How can a binder grip a patch made mostly of loops, where acidic side chains lie beside aromatic rings and exposed backbone? That was the problem posed by the peptidoglycan binding-like domain-containing protein from Candidatus Nealsonbacteria bacterium, and the candidate binder was a 114-residue nanobody.

Target: MTIEELKVKIAEISAFIAQLKAQIAQLLEKEVTEEIPANYRFTINLEYGQTNDDVRYLQIFLKAQGQEIYPEGIVSGWFGPLTKKAVIHFQEKYAQDILVPWELTAGTGFVGQTTRDKINEILGN

Starting nanobody: QVQLVESGGGLVQAEGSLRLSCLVSGDISDEYLMGWYRQAPGKQREFVARIYRDIQIKYADSVRGRFTISKDNSKKTLYLQMGSLQPEDTAVYYCRLKQYGDYWGQGTQVTVSS

Predicted starting complex, target first:
């Protein structure tokens, strides 16, 4: 093996190490953000297609409600199909408080006033 | 402050069609229930049709297949397209909006002659 070949290998290994360090930093940052802030309240409507921290907090909350509500448990900050399905499960579990005031019998997937009121009640905020 | 104004009522022959409109003045929240109710002389007000946002629609059994509820958000207008009208559909038709408050229009008369 030549000196030139060793230098190329060192550069490749160094780049791979840098990539792993970036991935570790990203995972540590993600772990820090997997809690809902103290005193946080859901004050805005949330629905399919949104990407923001309020959606991230919603996903953390839904994950904490258990496998019957949010079995996938993905905390991405993106309100996608799995988040919508979890919201529907949650709304139907609490239909008396969430759906009946709107004269509905099936979950909507729309995190509106009665859905937010129930979430905030459970959180104690 | 929300106000509802119905229009489009009138006299129509049986099997005819009529389109009711309900203009909303004021702000509609992002979460709402809108609907149509009717009251014939000597009867209690009864449900006709409702829509929760653009997500869920329900009809009374007596009008299913004949009436269609819809809305135009840009015009802040709720519609009721009434087809195959019968004398039993004769009533004052009321528009309803529920959000934080529960709001009703003054009604529009629909008379179906045989």
């Amino acid at each position: 093996m030549t000196i030139e070949e060793l230098k190329v290998k060192i550069a490749e290994i160094s780049a791979f190490i840098a990539q792993l360090k970036a991935q570790i930093a990203q995972l540590l940052e993600k772990e820090v953000t997997e809690e809902i802030p103290a005193n946080y309240r859901f004050t805005i409507n949330l629905e399919y297609g949104q990407t923001n921290d309020d959606v991230r907090y919603l996903q953390i909350f839904l994950k904490a409600q258990g496998q019957e509500i949010y079995p996938e448990g993905i905390v991405s900050g993106w309100f996608g199909p799995l988040t919508k399905k979890a919201v529907i499960h949650f709304q139907e579990k609490y239909a008396q408080d969430i759906l009946v005031p709107w004269e509905l019998t099936a979950g909507t997937g729309f995190v509106g006033q009665t859905t937010r009121d129930k979430i905030n009640e459970i959180l104690g905020n | 402050q929300v106000q509802l104004v119905e229009s489009g009522g009138g006299l129509v022959q049986a099997e005819g069609s009529l389109r009711l409109s309900c203009l909303v003045s004021g702000d509609i929240s992002d979460e709402y229930l809108m609907g149509w109710y009717r009251q014939a002389p000597g009867k209690q007000r009864e449900f006709v049709a409702r829509i929760y946002r653009d997500i869920q629609i329900k009809y009374a059994d007596s009008v299913r297949g004949r009436f269609t509820i819809s809305k135009d958000n840009s015009k802040k207008t709720l519609y009721l397209q009434m087809g195959s009208l019968q004398p039993e559909d004769t009533a004052v038709y009321y528009c309803r909006l529920k959000q934080y408050g529960d709001y009703w229009g003054q009604g529009t008369q629909v008379t179906v002659s045989s």

All structures were modelled, and effects on binding were predicted by scoring them rather than measured. Each round applied swaps to the template, meaning the best design so far. Residues are numbered sequentially along each chain, not by an antibody scheme.

## Round 1: Positions 50, 96 and 100

Arg50Gly in the binder's CDR2 came with Arg96Leu and Tyr100Arg in CDR3. Arg50 had hydrogen-bonded to the backbone of target Glu103, Arg96 had formed a salt bridge with that glutamate, and Tyr100 had grazed target Gln113.

The variant ranked far worse and could not be placed reliably on the target. Removing both arginines around Glu103 was a plausible cause, though no swap was isolated.

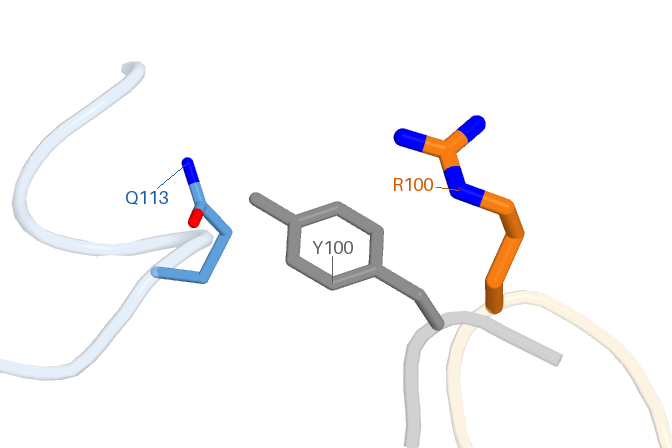
Tyr100Arg near target Gln113, overlaid on the template's pose, with the old side chain gray, the new one orange and the target blue. Dashes in these pictures mark polar contacts in a single prediction; only those that persist from model to model count as bonds in the text.

## Round 2: Position 57

Ile57Thr changed a CDR2 residue with no lasting target contact.

The predicted effect was positive, and the variant became the template. Threonine made no steady contact either, and binder Gln56 stopped resting against target Leu104, so the contacts did not explain the gain.

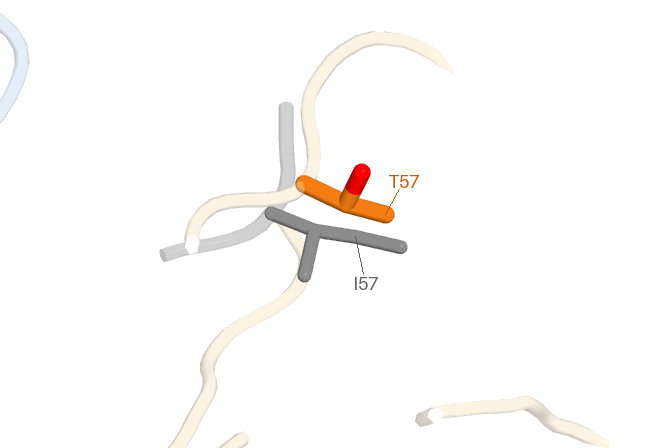
Ile57Thr, with no target residue near enough to draw.

## Round 3: Position 55

Ile55Leu altered a CDR2 side chain that lay against target Thr108 and Phe110.

This design ranked far lower than the template. The nanobody adopted a different pose, in which Leu55 had no stable partner. Leucine branches farther from the backbone than isoleucine, and in this sequence that difference may have unsettled the fit.

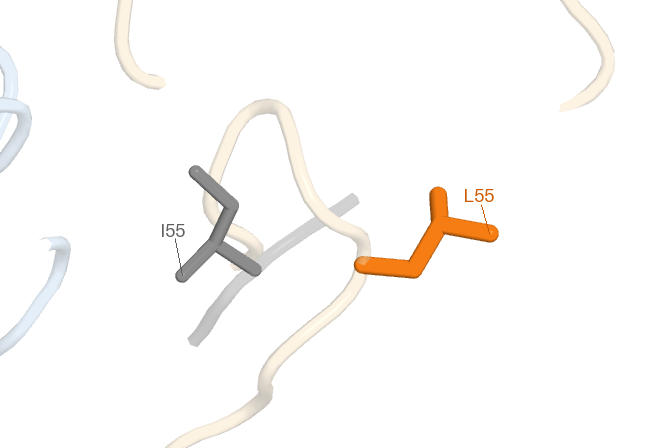
Ile55Leu, with the old binder overlaid on the new pose and no target residue nearby.

## Round 4: Position 96

Arg96His replaced the CDR3 arginine that paired with target Glu103.

The swap was predicted to be harmful. His96 kept no steady contact, probably because histidine is shorter and mostly uncharged at neutral pH.

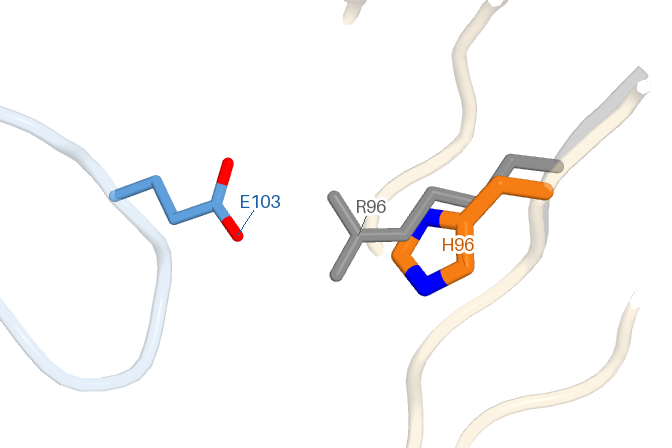
Arg96His beside target Glu103.

## Round 5: Positions 34, 53 and 56

Met34Leu in CDR1 accompanied Arg53Asn and Gln56Lys in CDR2. Met34 had no regular target partner. Arg53 had formed a salt bridge with target Glu47 and leaned on Phe110, while Gln56 had hydrogen-bonded to the target backbone at Ala106 and Gly107.

The result was far inferior by the score, and its pose was uncertain. Disruption of the CDR2 contacts seemed the likeliest explanation.

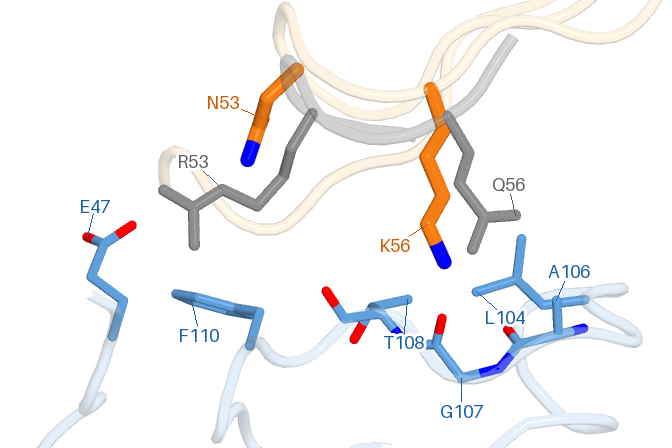
Arg53Asn and Gln56Lys on the template's pose, near target Glu47, Ala106, Gly107 and Phe110.

## Round 6: Positions 54, 100 and 102

Asp54Gly in CDR2 joined Tyr100Asn and Asp102Glu in CDR3. None of the old residues touched the target consistently.

The combination ranked higher and became the template. The new residues also stayed clear, but binder Leu33 now met target Glu103, and binder Gln56 regained target Leu104. An indirect adjustment of the loops may have helped, though no single swap could be credited.

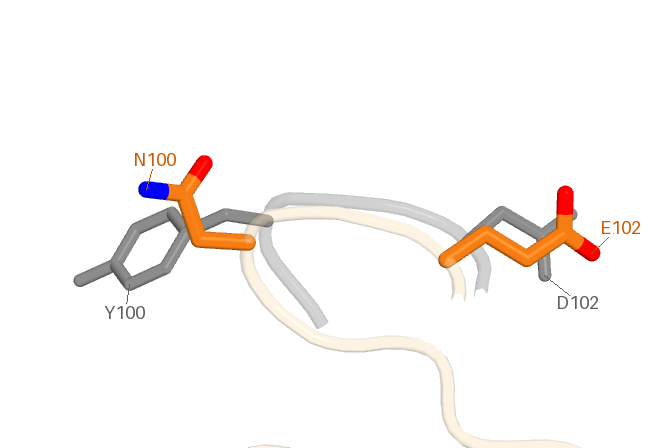
Tyr100Asn and Asp102Glu, with no target residue within drawing range.

## Round 7: Positions 31 and 52

Glu31Ile in CDR1 was paired with Tyr52Phe in CDR2. Glu31 had nestled against target Trp102, Phe110 and Gly112, hydrogen-bonding to Trp102 and the Gln113 backbone. Tyr52 had contacted target Trp102, Leu104 and Thr108.

The predicted effect was strongly negative, and no dependable pose emerged. Isoleucine's side chain cannot make Glu31's hydrogen bonds, a likely cost, although losing the tyrosine hydroxyl may also have mattered.

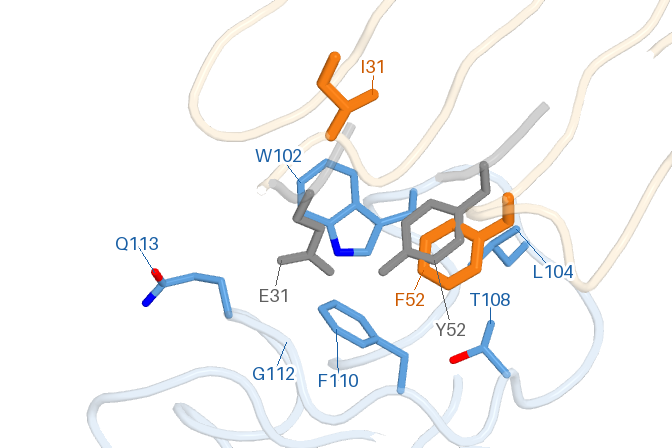
Glu31Ile and Tyr52Phe among target Trp102, Leu104, Thr108, Phe110, Gly112 and Gln113.

## Round 8: Position 96

Arg96Gly removed the CDR3 side chain that bridged to target Glu103.

The design ranked much worse, with no trustworthy placement. As with histidine, the missing charge pair probably hurt, and glycine may additionally have loosened the loop's base.

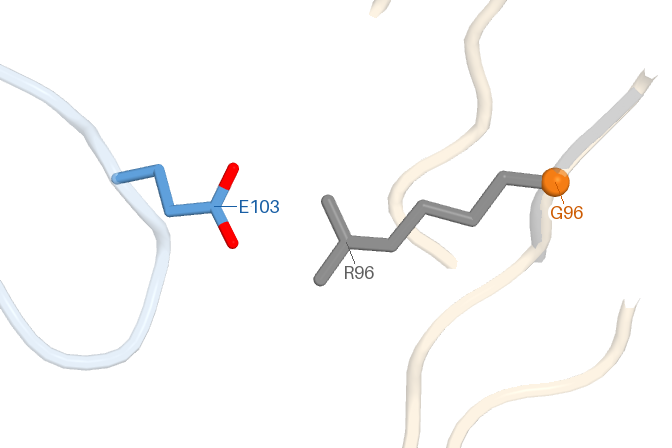
Arg96Gly on the template's pose, near target Glu103.

## Round 9: Positions 53 and 55

Arg53Ser and Ile55Asn put small polar residues into CDR2. Arg53 had engaged target Glu47 and Phe110, and Ile55 had rested on target Thr108.

The pair ranked lower. Neither new residue held a contact, and binder Gln56 lost its hydrogen bond to target Ala106. These side chains presumably lacked the charge and nonpolar surface that this patch favored.

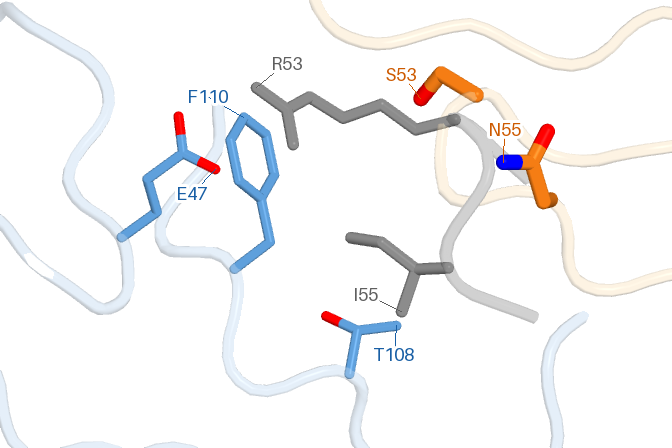
Arg53Ser and Ile55Asn with target Glu47, Thr108 and Phe110.

## Round 10: Positions 33 and 55

Leu33Glu in CDR1 and Ile55Arg in CDR2 introduced charges. Leu33 had sat against target Trp102 and Glu103, and Ile55 against target Thr108.

Together they were predicted to be very harmful, leaving the pose unresolved. Binder Glu33 might have repelled target Glu103, and burying either new charge could have been costly.

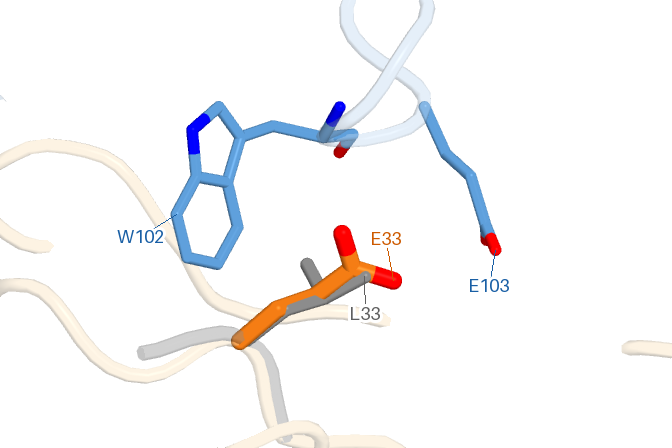
Leu33Glu on the template's pose, beside target Trp102 and Glu103.

## Round 11: Positions 53 and 56

Arg53Asn and Gln56Lys returned without Met34Leu. Arg53 had contacted target Glu47 and Phe110, while Gln56 had reached target Leu104 and the backbone of Ala106 and Gly107.

The variant ranked far lower, again without a reliable pose. The CDR2 pair thus sufficed for a large loss, probably through its disrupted contacts, though each swap's share remained unknown.

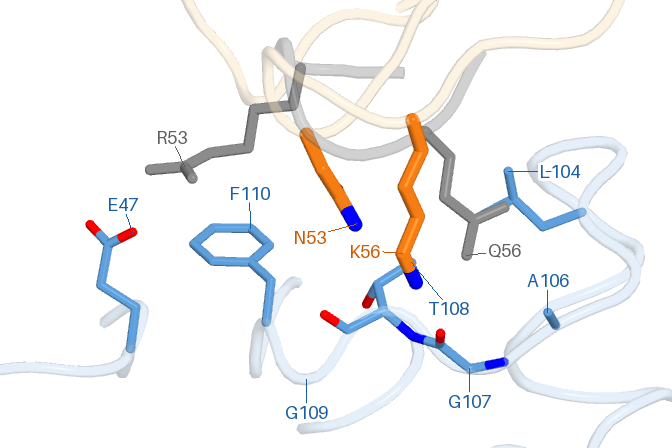
Arg53Asn and Gln56Lys on the template's pose, facing target Glu47, Leu104, Ala106, Gly107 and Phe110.

## Round 12: Position 53

Arg53Tyr placed an aromatic ring where the CDR2 arginine had met target Glu47 and Phe110.

It was inferior by the score. Tyr53 still touched Phe110, but the salt bridge vanished. Binder Asp30 also lost its hydrogen bond to target Asn45, and binder Ile55 left target Thr108. Packing alone apparently could not replace arginine's charge.

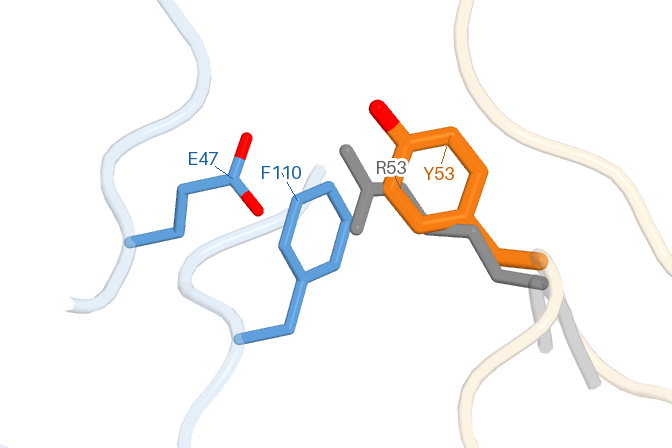
Arg53Tyr with target Glu47 and Phe110.

## Round 13: Positions 33, 50 and 56

Leu33Tyr, Arg50Tyr and Gln56Trp added rings to CDR1 and CDR2. On the target, Leu33 had touched Trp102 and Glu103, Arg50 had held Glu103, and Gln56 had contacted Leu104, Ala106 and Gly107.

This design ranked far worse. Tyr33 kept both partners and hydrogen-bonded to Glu103, as did binder Tyr37. Tyr50 lay on target Leu104, and Trp56 on target Thr108, which binder Ile55 no longer touched. The new contacts seemingly could not repay the lost hydrogen bonds to the target backbone.

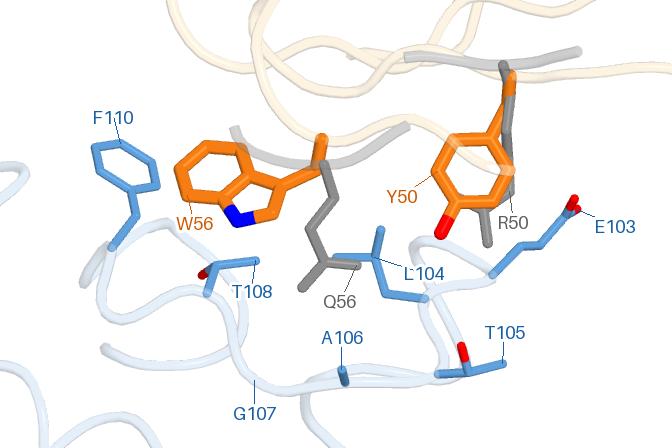
Arg50Tyr and Gln56Trp along target residues Glu103 to Thr108 and Phe110.

## Round 14: Positions 33, 53 and 96

Leu33Met, Arg53Phe and Arg96His changed one residue in each CDR. Leu33 had adjoined target Trp102 and Glu103, while Arg53 and Arg96 had paired with target Glu47 and Glu103, respectively.

The predicted effect was sharply negative, and the model found no convincing pose. Losing both salt bridges was a reasonable explanation, given rounds 4 and 12.

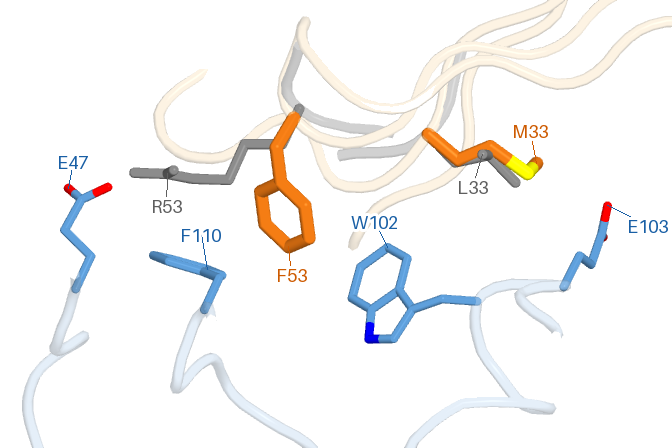
Leu33Met and Arg53Phe on the template's pose, near target Glu47, Trp102, Glu103 and Phe110.

## Round 15: Positions 32 and 55

Tyr32Trp in CDR1 came with Ile55Leu in CDR2. Tyr32 had only brushed target Trp102, and Ile55 had lain against target Thr108.

The pair was superior by the score and became the template. Trp32 still only skimmed Trp102, while Leu55 settled against target Phe110. Since Ile55Leu alone had ranked far lower in round 3, its effect apparently depended on context, perhaps on Trp32 or the round 6 swaps, which included neighboring Gly54.

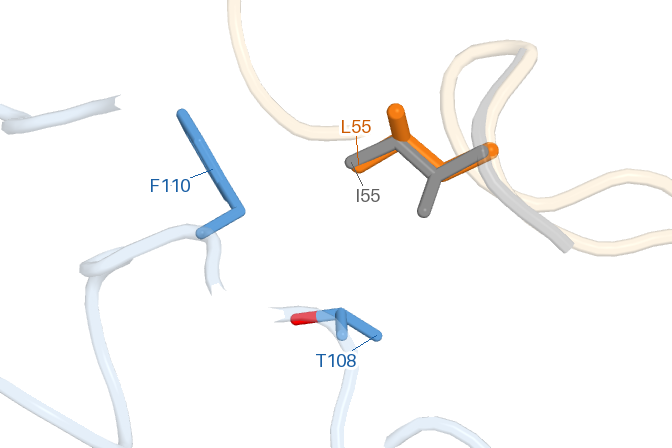
Ile55Leu beside target Thr108 and Phe110.

## Round 16: Position 33

Leu33Phe enlarged the CDR1 residue touching target Trp102 and Glu103.

The swap was predicted to be harmful. Phe33 kept both contacts and binder Tyr52 gained one with target Phe110, but binder Arg50 lost the salt bridge it made with Glu103 in the template. The bulkier ring may have crowded that charge pair.

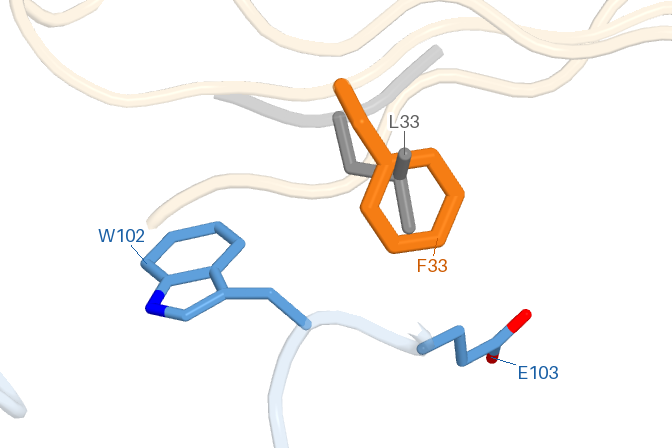
Leu33Phe against target Trp102 and Glu103.

## What the predictions favored

The best design came from round 15 and ranked far better than the start, with a confidently predicted interface. It carried Tyr32Trp, Asp54Gly, Ile55Leu, Ile57Thr, Tyr100Asn and Asp102Glu.

Final nanobody: QVQLVESGGGLVQAEGSLRLSCLVSGDISDEWLMGWYRQAPGKQREFVARIYRGLQTKYADSVRGRFTISKDNSKKTLYLQMGSLQPEDTAVYYCRLKQNGEYWGQGTQVTVSS

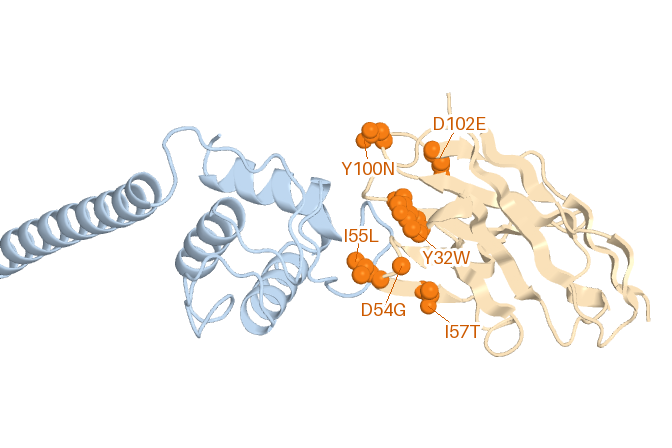
The final complex, with the target pale blue, the binder pale orange and side chains differing from the start as orange spheres.

The predictions favored long, positive side chains facing the target's glutamates: binder Arg53 at Glu47, and binder Arg96 and Arg50 at Glu103. Single swaps supported this directly at positions 53 and 96. They also favored keeping hydrogen-bonding residues, with binder Glu31 at target Trp102 and Gln113 and binder Gln56 along the Ala106 and Gly107 backbone, though that evidence came from combined swaps.

For packing, the preferred design used Leu33 and Tyr52 around target Trp102, and an aliphatic residue at binder position 55 near target Phe110, its best shape depending on context. Changes to avoid included removing the arginines, adding rings at position 33, and combinations that put charged or polar groups at the aliphatic positions. Predicted gains came mostly from swaps outside the main contacts, with the salt bridges and hydrogen bonds left intact.